The target is the bacterial quinol monooxygenase YgiN: MIKLGLLITLEAKPDKEAALEFFLKSALPLAQNEPDTVTWYAFKINSNTFGIFDTFNSEQGRQAHLSGPVAQALIARANELLTKPPLIQNIDIPAYK

The starting nanobody, numbered sequentially along its chain, is: DVQLVESGGGLVQPGGSLRLSCAASGFTSSIASMGWFRQAPGKEREFIGAIIVSSGKIYYEVSEKGRFTISRDNSKNTLYLQMNSLRPEDTAVYYCAAALLIGEGDLQDYWGQGTLVTVSS

All structures and binding outcomes described here come from computation, not from experiment.

Trial 1 makes the CDR3 mutation Q108R in the starting design, and predicted binding is improved. The binder's Gln108 only grazes the target's Arg77, and Arg108 does the same, so the contacts do not explain the gain. The variant becomes the template, the best design so far, on which the next mutation is made.

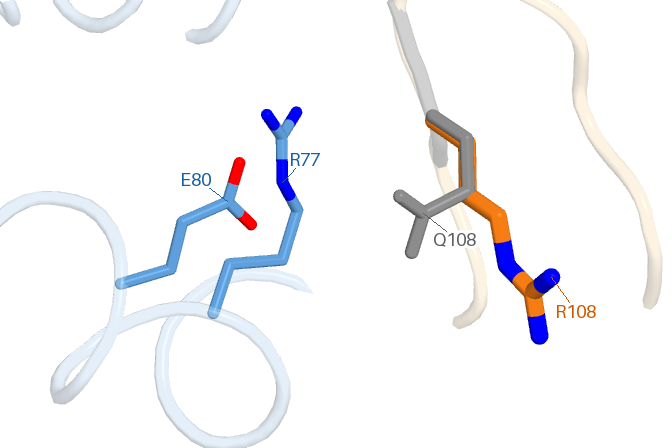
Q108R is shown with target residues Arg77 and Glu80, with the old side chain in gray, the new one in orange and the target's residues in blue. These views use one predicted model apiece and draw its polar contacts as dashes; the text counts only contacts that most of the models share.

Trial 2 introduces D109K, also in CDR3, and ranks far lower than the template. The binder's Asp109 lies against the target's Phe22 and forms a salt bridge with its Arg77. With lysine, the nanobody can no longer be placed reliably on the target. A likely cause is that the charge reversal turns an attraction to Arg77 into a repulsion. The template keeps Asp109.

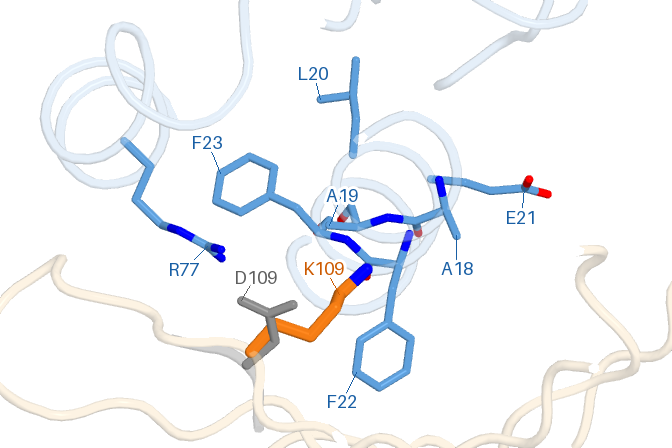
D109K is laid onto the earlier design's pose, with target residues Ala18 to Phe23 and Arg77.

In trial 3, D109S greatly reduces predicted binding. Serine is small, polar and neutral, yet this variant also lacks a dependable binding mode and is discarded. Since serine would not repel the target's Arg77, the loss of the carboxylate appears to be damaging in itself.

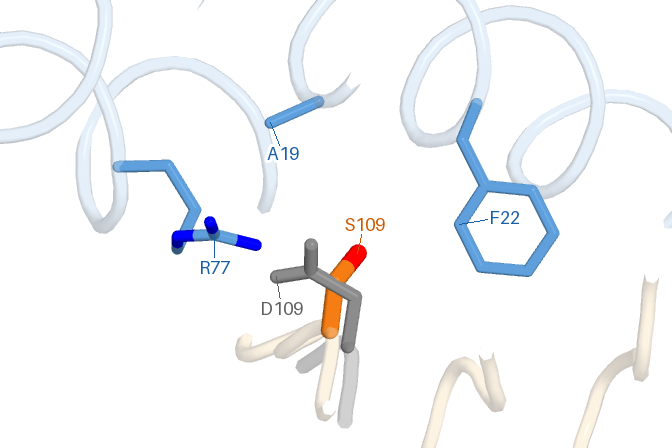
D109S is shown with target residues Ala19, Phe22 and Arg77.

Trial 4 tests L101D in CDR3, which comes out behind in the prediction. The binder's Leu101 makes a hydrophobic contact with Leu30 on a target helix, whereas Asp101 hardly reaches it. The shorter, charged side chain probably gives up nonpolar packing without finding a polar partner in return. Leu101 is retained.

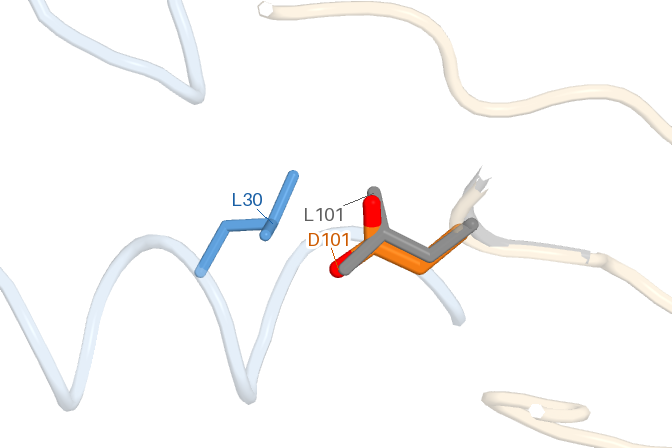
L101D is shown beside the target's Leu30.

Trial 5, D109F, ranks much worse. An aromatic ring could in principle pack against the target's Phe22, as the aspartate does, but it cannot form the salt bridge to Arg77. The prediction yields no trustworthy complex, which suggests that added hydrophobic surface is no substitute for the charge. The mutation is dropped.

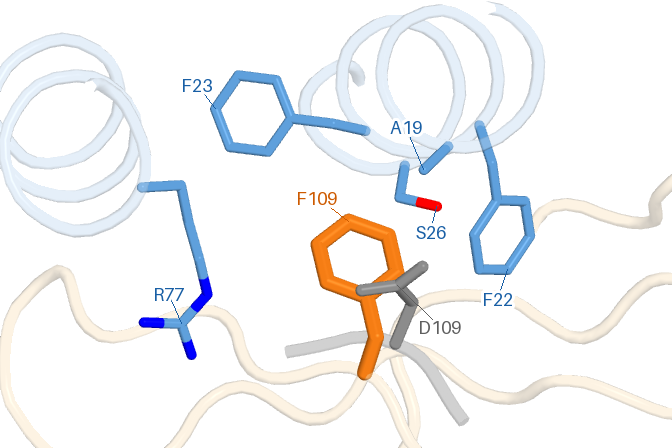
D109F is shown with target residues Ala19, Phe22, Phe23, Ser26 and Arg77.

D109W, in trial 6, is predicted to weaken binding sharply. The nanobody's placement is again uncertain, so no contacts can be assigned to its Trp109. Tryptophan removes the charge that pairs with the target's Arg77 and may also be too bulky for the space beside Phe22, although bulk cannot account for the serine result. The template stays as it is.

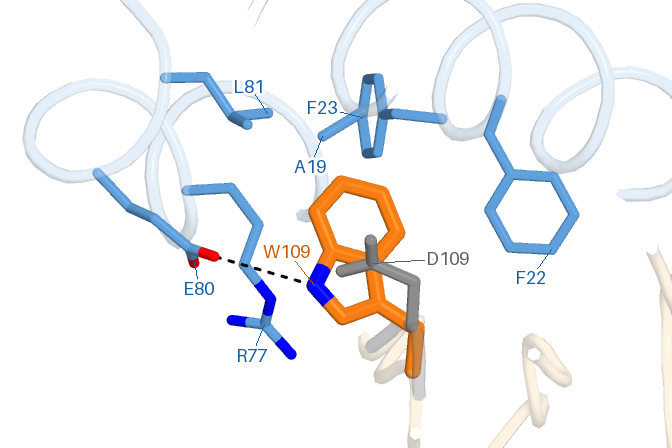
D109W is shown with target residues including Phe22, Phe23, Arg77 and Glu80.

Trial 7 moves to CDR2 with I52Y, and the variant ranks higher. The binder's Ile52 rests on the target's Pro29. Tyr52 keeps that contact, extends to Leu28 and forms a hydrogen bond with the backbone of Lys25. Tyrosine plausibly suits this helical surface because its ring covers nonpolar side chains while its hydroxyl can reach the main chain. Elsewhere, the binder's Tyr59 gains packing against Lys25, while its Ser33 and Phe47 lose their packing against the target's Ser26 and Glu21, respectively. I52Y is carried forward.

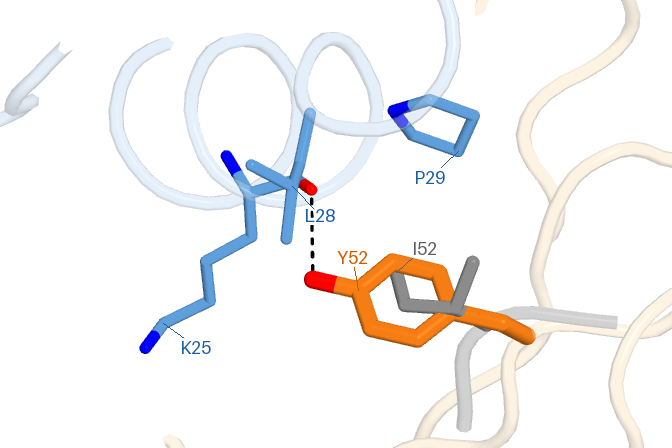
I52Y is shown with target residues Lys25, Leu28 and Pro29.

Trial 8 combines A32I in CDR1 with Y59R in CDR2, and the pair comes out ahead in the prediction. The binder's Ala32 has no stable contact with the target, but the larger Ile32 reaches the target's Pro29. Position 59 moves the other way: Tyr59 lies against the target's Lys25, and Arg59 has no lasting partner. The binder's Tyr52 now packs against Lys25 as well, and its Asp109 is no longer close to the like charge of the target's Glu80. Better coverage of the helix may contribute, but neither mutation is tested alone, so neither can take the credit. Both enter the template.

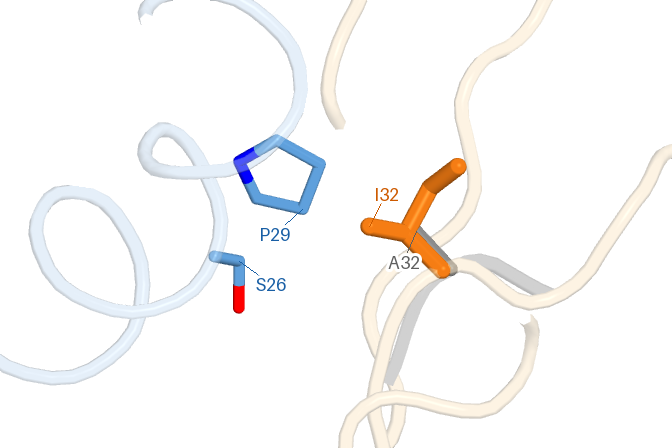
A32I is shown with target residues Ser26 and Pro29.

In trial 9, I32Y is paired with the reversion Y52I, and predicted binding is greatly reduced. The binder's Tyr32 contacts the target's Leu30 in addition to Pro29. Ile52 keeps only Pro29, giving up the packing against Lys25 and Leu28 and the backbone hydrogen bond. That loss is consistent with trial 7, although the tyrosine at position 32 may share the responsibility. Neither mutation is kept.

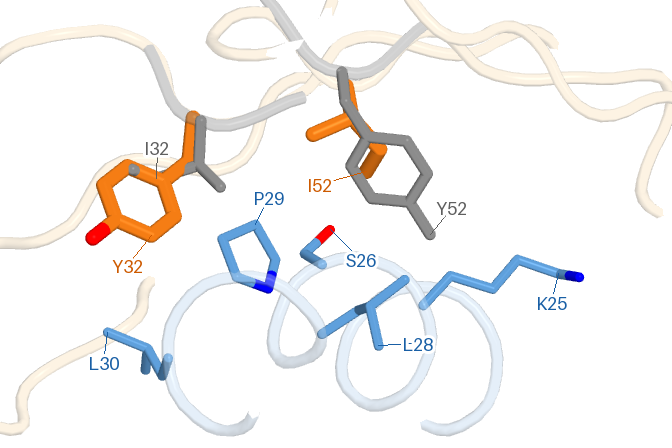
Y52I and I32Y are shown with target residues Lys25, Ser26, Leu28, Pro29 and Leu30.

Trial 10 repeats D109W on the current template, where it ranks far lower. The binder's Asp109 still engages the target's Phe22 and Arg77 in this background, and replacing it again leaves the complex without a reliable arrangement. The changes in CDR1 and CDR2 evidently do not compensate, and the aspartate remains.

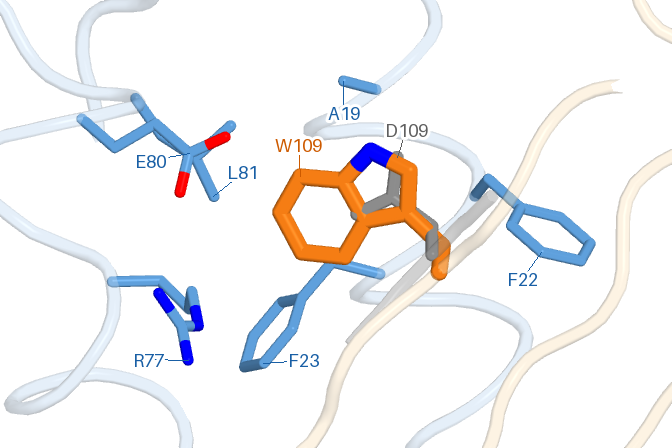
D109W is shown among target residues Ala19, Phe22, Phe23, Arg77, Glu80 and Leu81.

With I58T in CDR2, trial 11 leaves predicted binding essentially unchanged. Neither Ile58 nor Thr58 makes a persistent contact with the target, which probably explains why a more polar residue is tolerated. The binder's Glu44 comes near the like-charged Glu17 of the target without an evident cost. The template keeps Ile58.

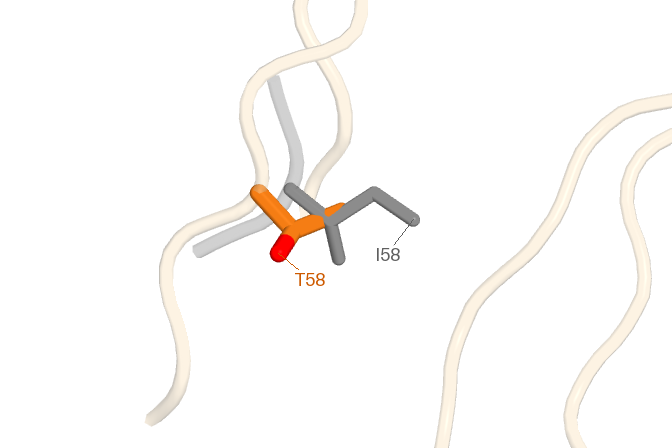
I58T is shown with no target residue close enough to be drawn.

Trial 12 joins I32Y to the CDR2 mutation K57R and comes out far behind in the prediction. The binder's Tyr32 again lies against the target's Pro29 and Leu30, while position 57 has no consistent target contact as either lysine or arginine. Because Tyr52 is present this time and K57R is conservative, suspicion falls on I32Y, the mutation shared with trial 9. It is not isolated, however, and its contacts do not show why it would be harmful. Both mutations are set aside.

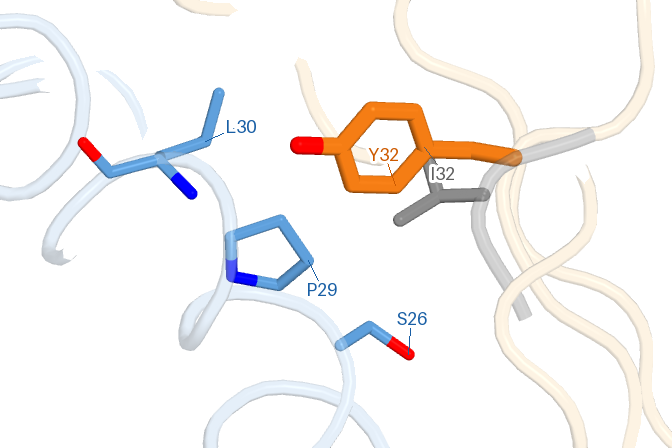
I32Y is shown with target residues Ser26, Pro29 and Leu30.

Trial 13, R108T, ranks about level with the template. Like the arginine, the binder's Thr108 only brushes the target's Arg77. The binder's Ile32 loses its contact with Pro29, and its Asp109 is again near the target's Glu80, with little net effect. Position 108 seems to need neither length nor positive charge in this background. Arg108 stays.

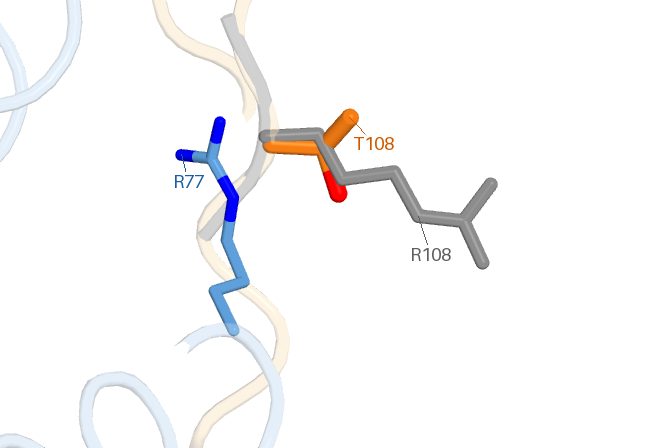
R108T is shown beside the target's Arg77.

In trial 14, I32T and the CDR3 mutation A97S together are predicted to weaken binding. The binder's Thr32 does not hold the contact that isoleucine makes with the target's Pro29. Ser97 still sits against the target's Phe22, as Ala97 does, but brings a hydroxyl to an aromatic surface. The binder's Asp109 also lies close to the target's Glu80. Both mutations add polarity at nonpolar contacts, a plausible reason for the decline, though their effects cannot be separated. The pair is rejected.

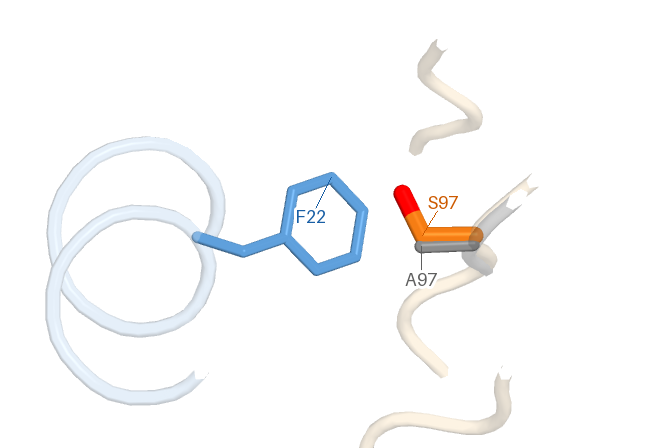
A97S is shown beside the target's Phe22.

Trial 15 makes S33A in CDR1, and predicted binding is about the same. The binder's Ser33 forms a hydrogen bond with the target's Ser26, whereas Ala33 makes only glancing contact with Phe22 and Ser26. The hydrogen bond therefore seems to add little, perhaps because water can satisfy these hydroxyls about as well. The template retains Ser33.

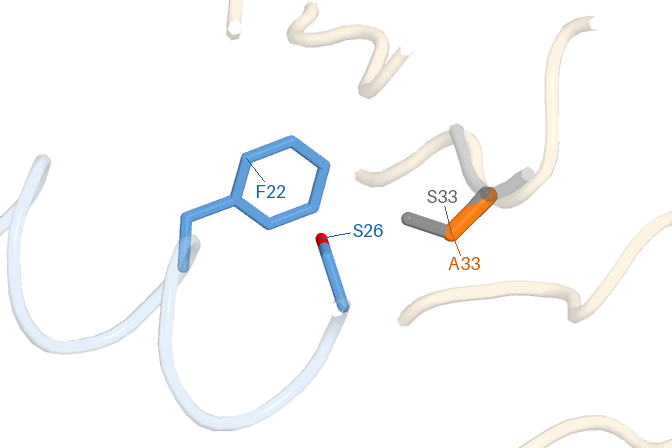
S33A is shown with target residues Phe22 and Ser26.

The reversion R108Q, in trial 16, ranks neither clearly better nor worse. Either side chain makes only marginal contact with the target's Arg77, and elsewhere the binder's Glu44 approaches the target's Glu17. The advantage of arginine in trial 1 is thus not seen in this background, for reasons the contacts do not reveal. Arg108 remains in place.

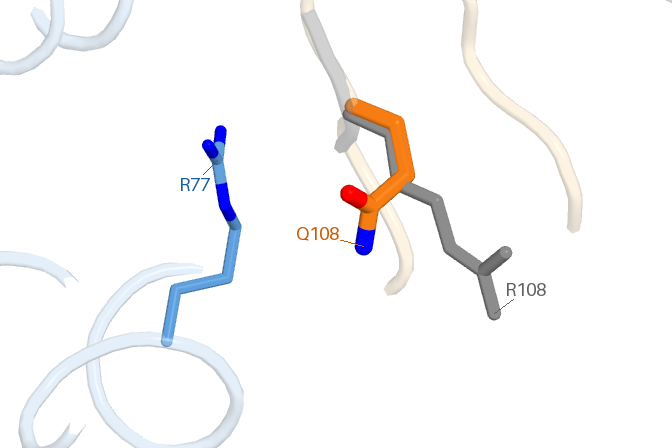
R108Q is shown beside the target's Arg77.

Trial 17 combines S33D with G105E in CDR3, and the variant ranks lower. The binder's Asp33 keeps the hydrogen bond to the target's Ser26 and packs against Phe22 and Ser26. In the template, Gly105 only skims the target's Pro69, Gln72, Ala73 and Ala76, whereas Glu105 settles against Pro69 and Gln72 and makes a main-chain hydrogen bond with Ala73. Against these gains, the binder's Leu107 loses its backbone hydrogen bond to Arg77, and its Ile32 leaves Pro29. A shift of CDR3, or the cost of bringing carboxylates into the interface without salt bridges, may outweigh the new contacts. Neither mutation is adopted.

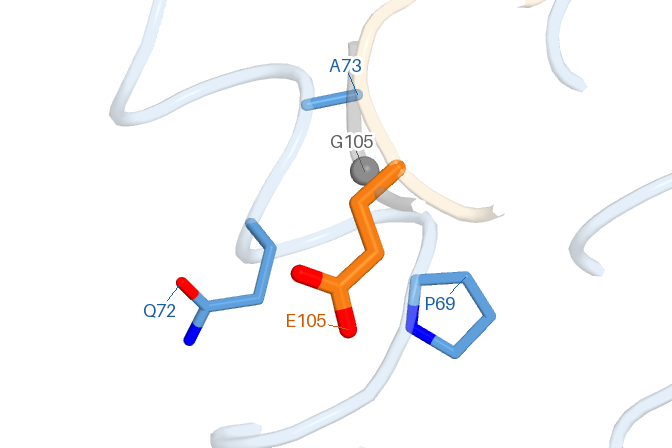
G105E is shown with target residues Pro69, Gln72 and Ala73.

Trial 18 tests G105Q, which comes out roughly even in the prediction. The binder's Gln105 packs against the target's Pro69 and Gln72, as glutamate does, and Ile32 again loses Pro29, but the hydrogen bond from Leu107 to the target's Arg77 survives. A side chain of this size thus appears to fit, so the decline in trial 17 more likely reflects the charge at position 105, S33D or both. Gly105 is kept.

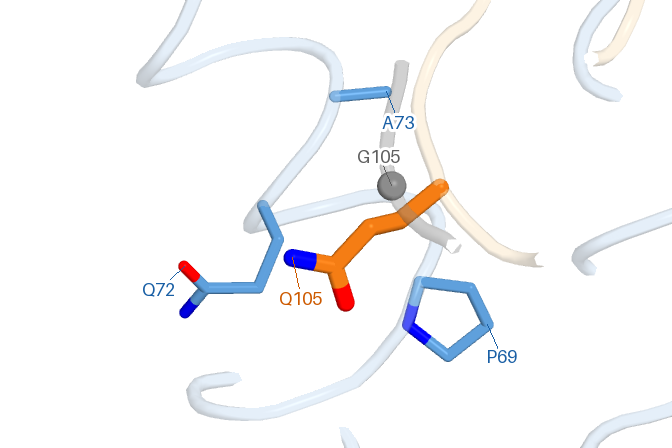
G105Q is shown with target residues Pro69, Gln72 and Ala73.

In trial 19, the CDR1 mutation M34F leaves predicted binding effectively unchanged. The binder's Met34 and Phe34 each scarcely reach the target's Phe22, although the neighboring Ser33 gains packing against it. This position usually points into the core of a nanobody, which may explain why a ring adds so little at the interface. The mutation is not carried forward.

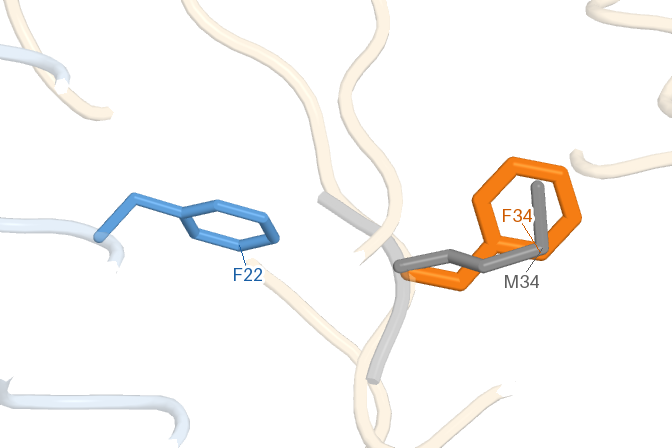
M34F is shown beside the target's Phe22.

The best design overall is the template established in trial 8, which carries A32I, I52Y, Y59R and Q108R. It ranks far higher than the starting nanobody, and its interface is predicted with confidence.

Its sequence is: DVQLVESGGGLVQPGGSLRLSCAASGFTSSIISMGWFRQAPGKEREFIGAIYVSSGKIRYEVSEKGRFTISRDNSKNTLYLQMNSLRPEDTAVYYCAAALLIGEGDLRDYWGQGTLVTVSS

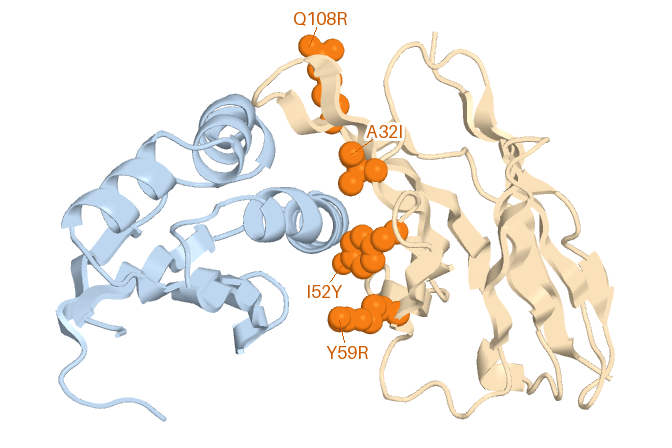
The whole final complex is shown with the target in pale blue, the binder in pale orange and the side chains that differ from the start as orange spheres.

Against YgiN, the predictions favor a binder that covers the helical surface from Ala18 to Leu30 with mostly nonpolar side chains and offers a negative charge to Arg77. The clearest requirement is the binder's Asp109, which supplies that charge while lying against Phe22. The binder's Leu107 links the same regions, packing against Phe23, Ser26 and Ala27 and making a backbone hydrogen bond to Arg77. Around the target's Ala18 and Phe22, the binder's Phe37, Arg45, Ala97, Ala99 and Trp111 provide further packing, though neither these nor Leu107 are tested individually.

Toward the target's Pro29, the predictions favor tyrosine at binder position 52, where it combines ring packing with a hydrogen bond to the Lys25 backbone, and leucine at position 101 against Leu30. A medium-sized nonpolar residue such as isoleucine appears to suit position 32, but the evidence comes only from paired mutations, and its contact with Pro29 can lapse without a predicted penalty. The single mutations tried at positions 33, 34, 58 and 105 make little difference, as do those at 108 in the final background.

The changes to avoid, according to the predictions, are a positive, small neutral or aromatic residue in place of Asp109 and an aspartate at position 101. Less certainly, they include tyrosine at position 32, added polarity at 32 and 97 together, and acidic residues at 33 and 105 together. Several variants gain contacts without ranking higher, so the predictions appear to favor side chains matched to the local chemistry of the target over those that simply touch more of it.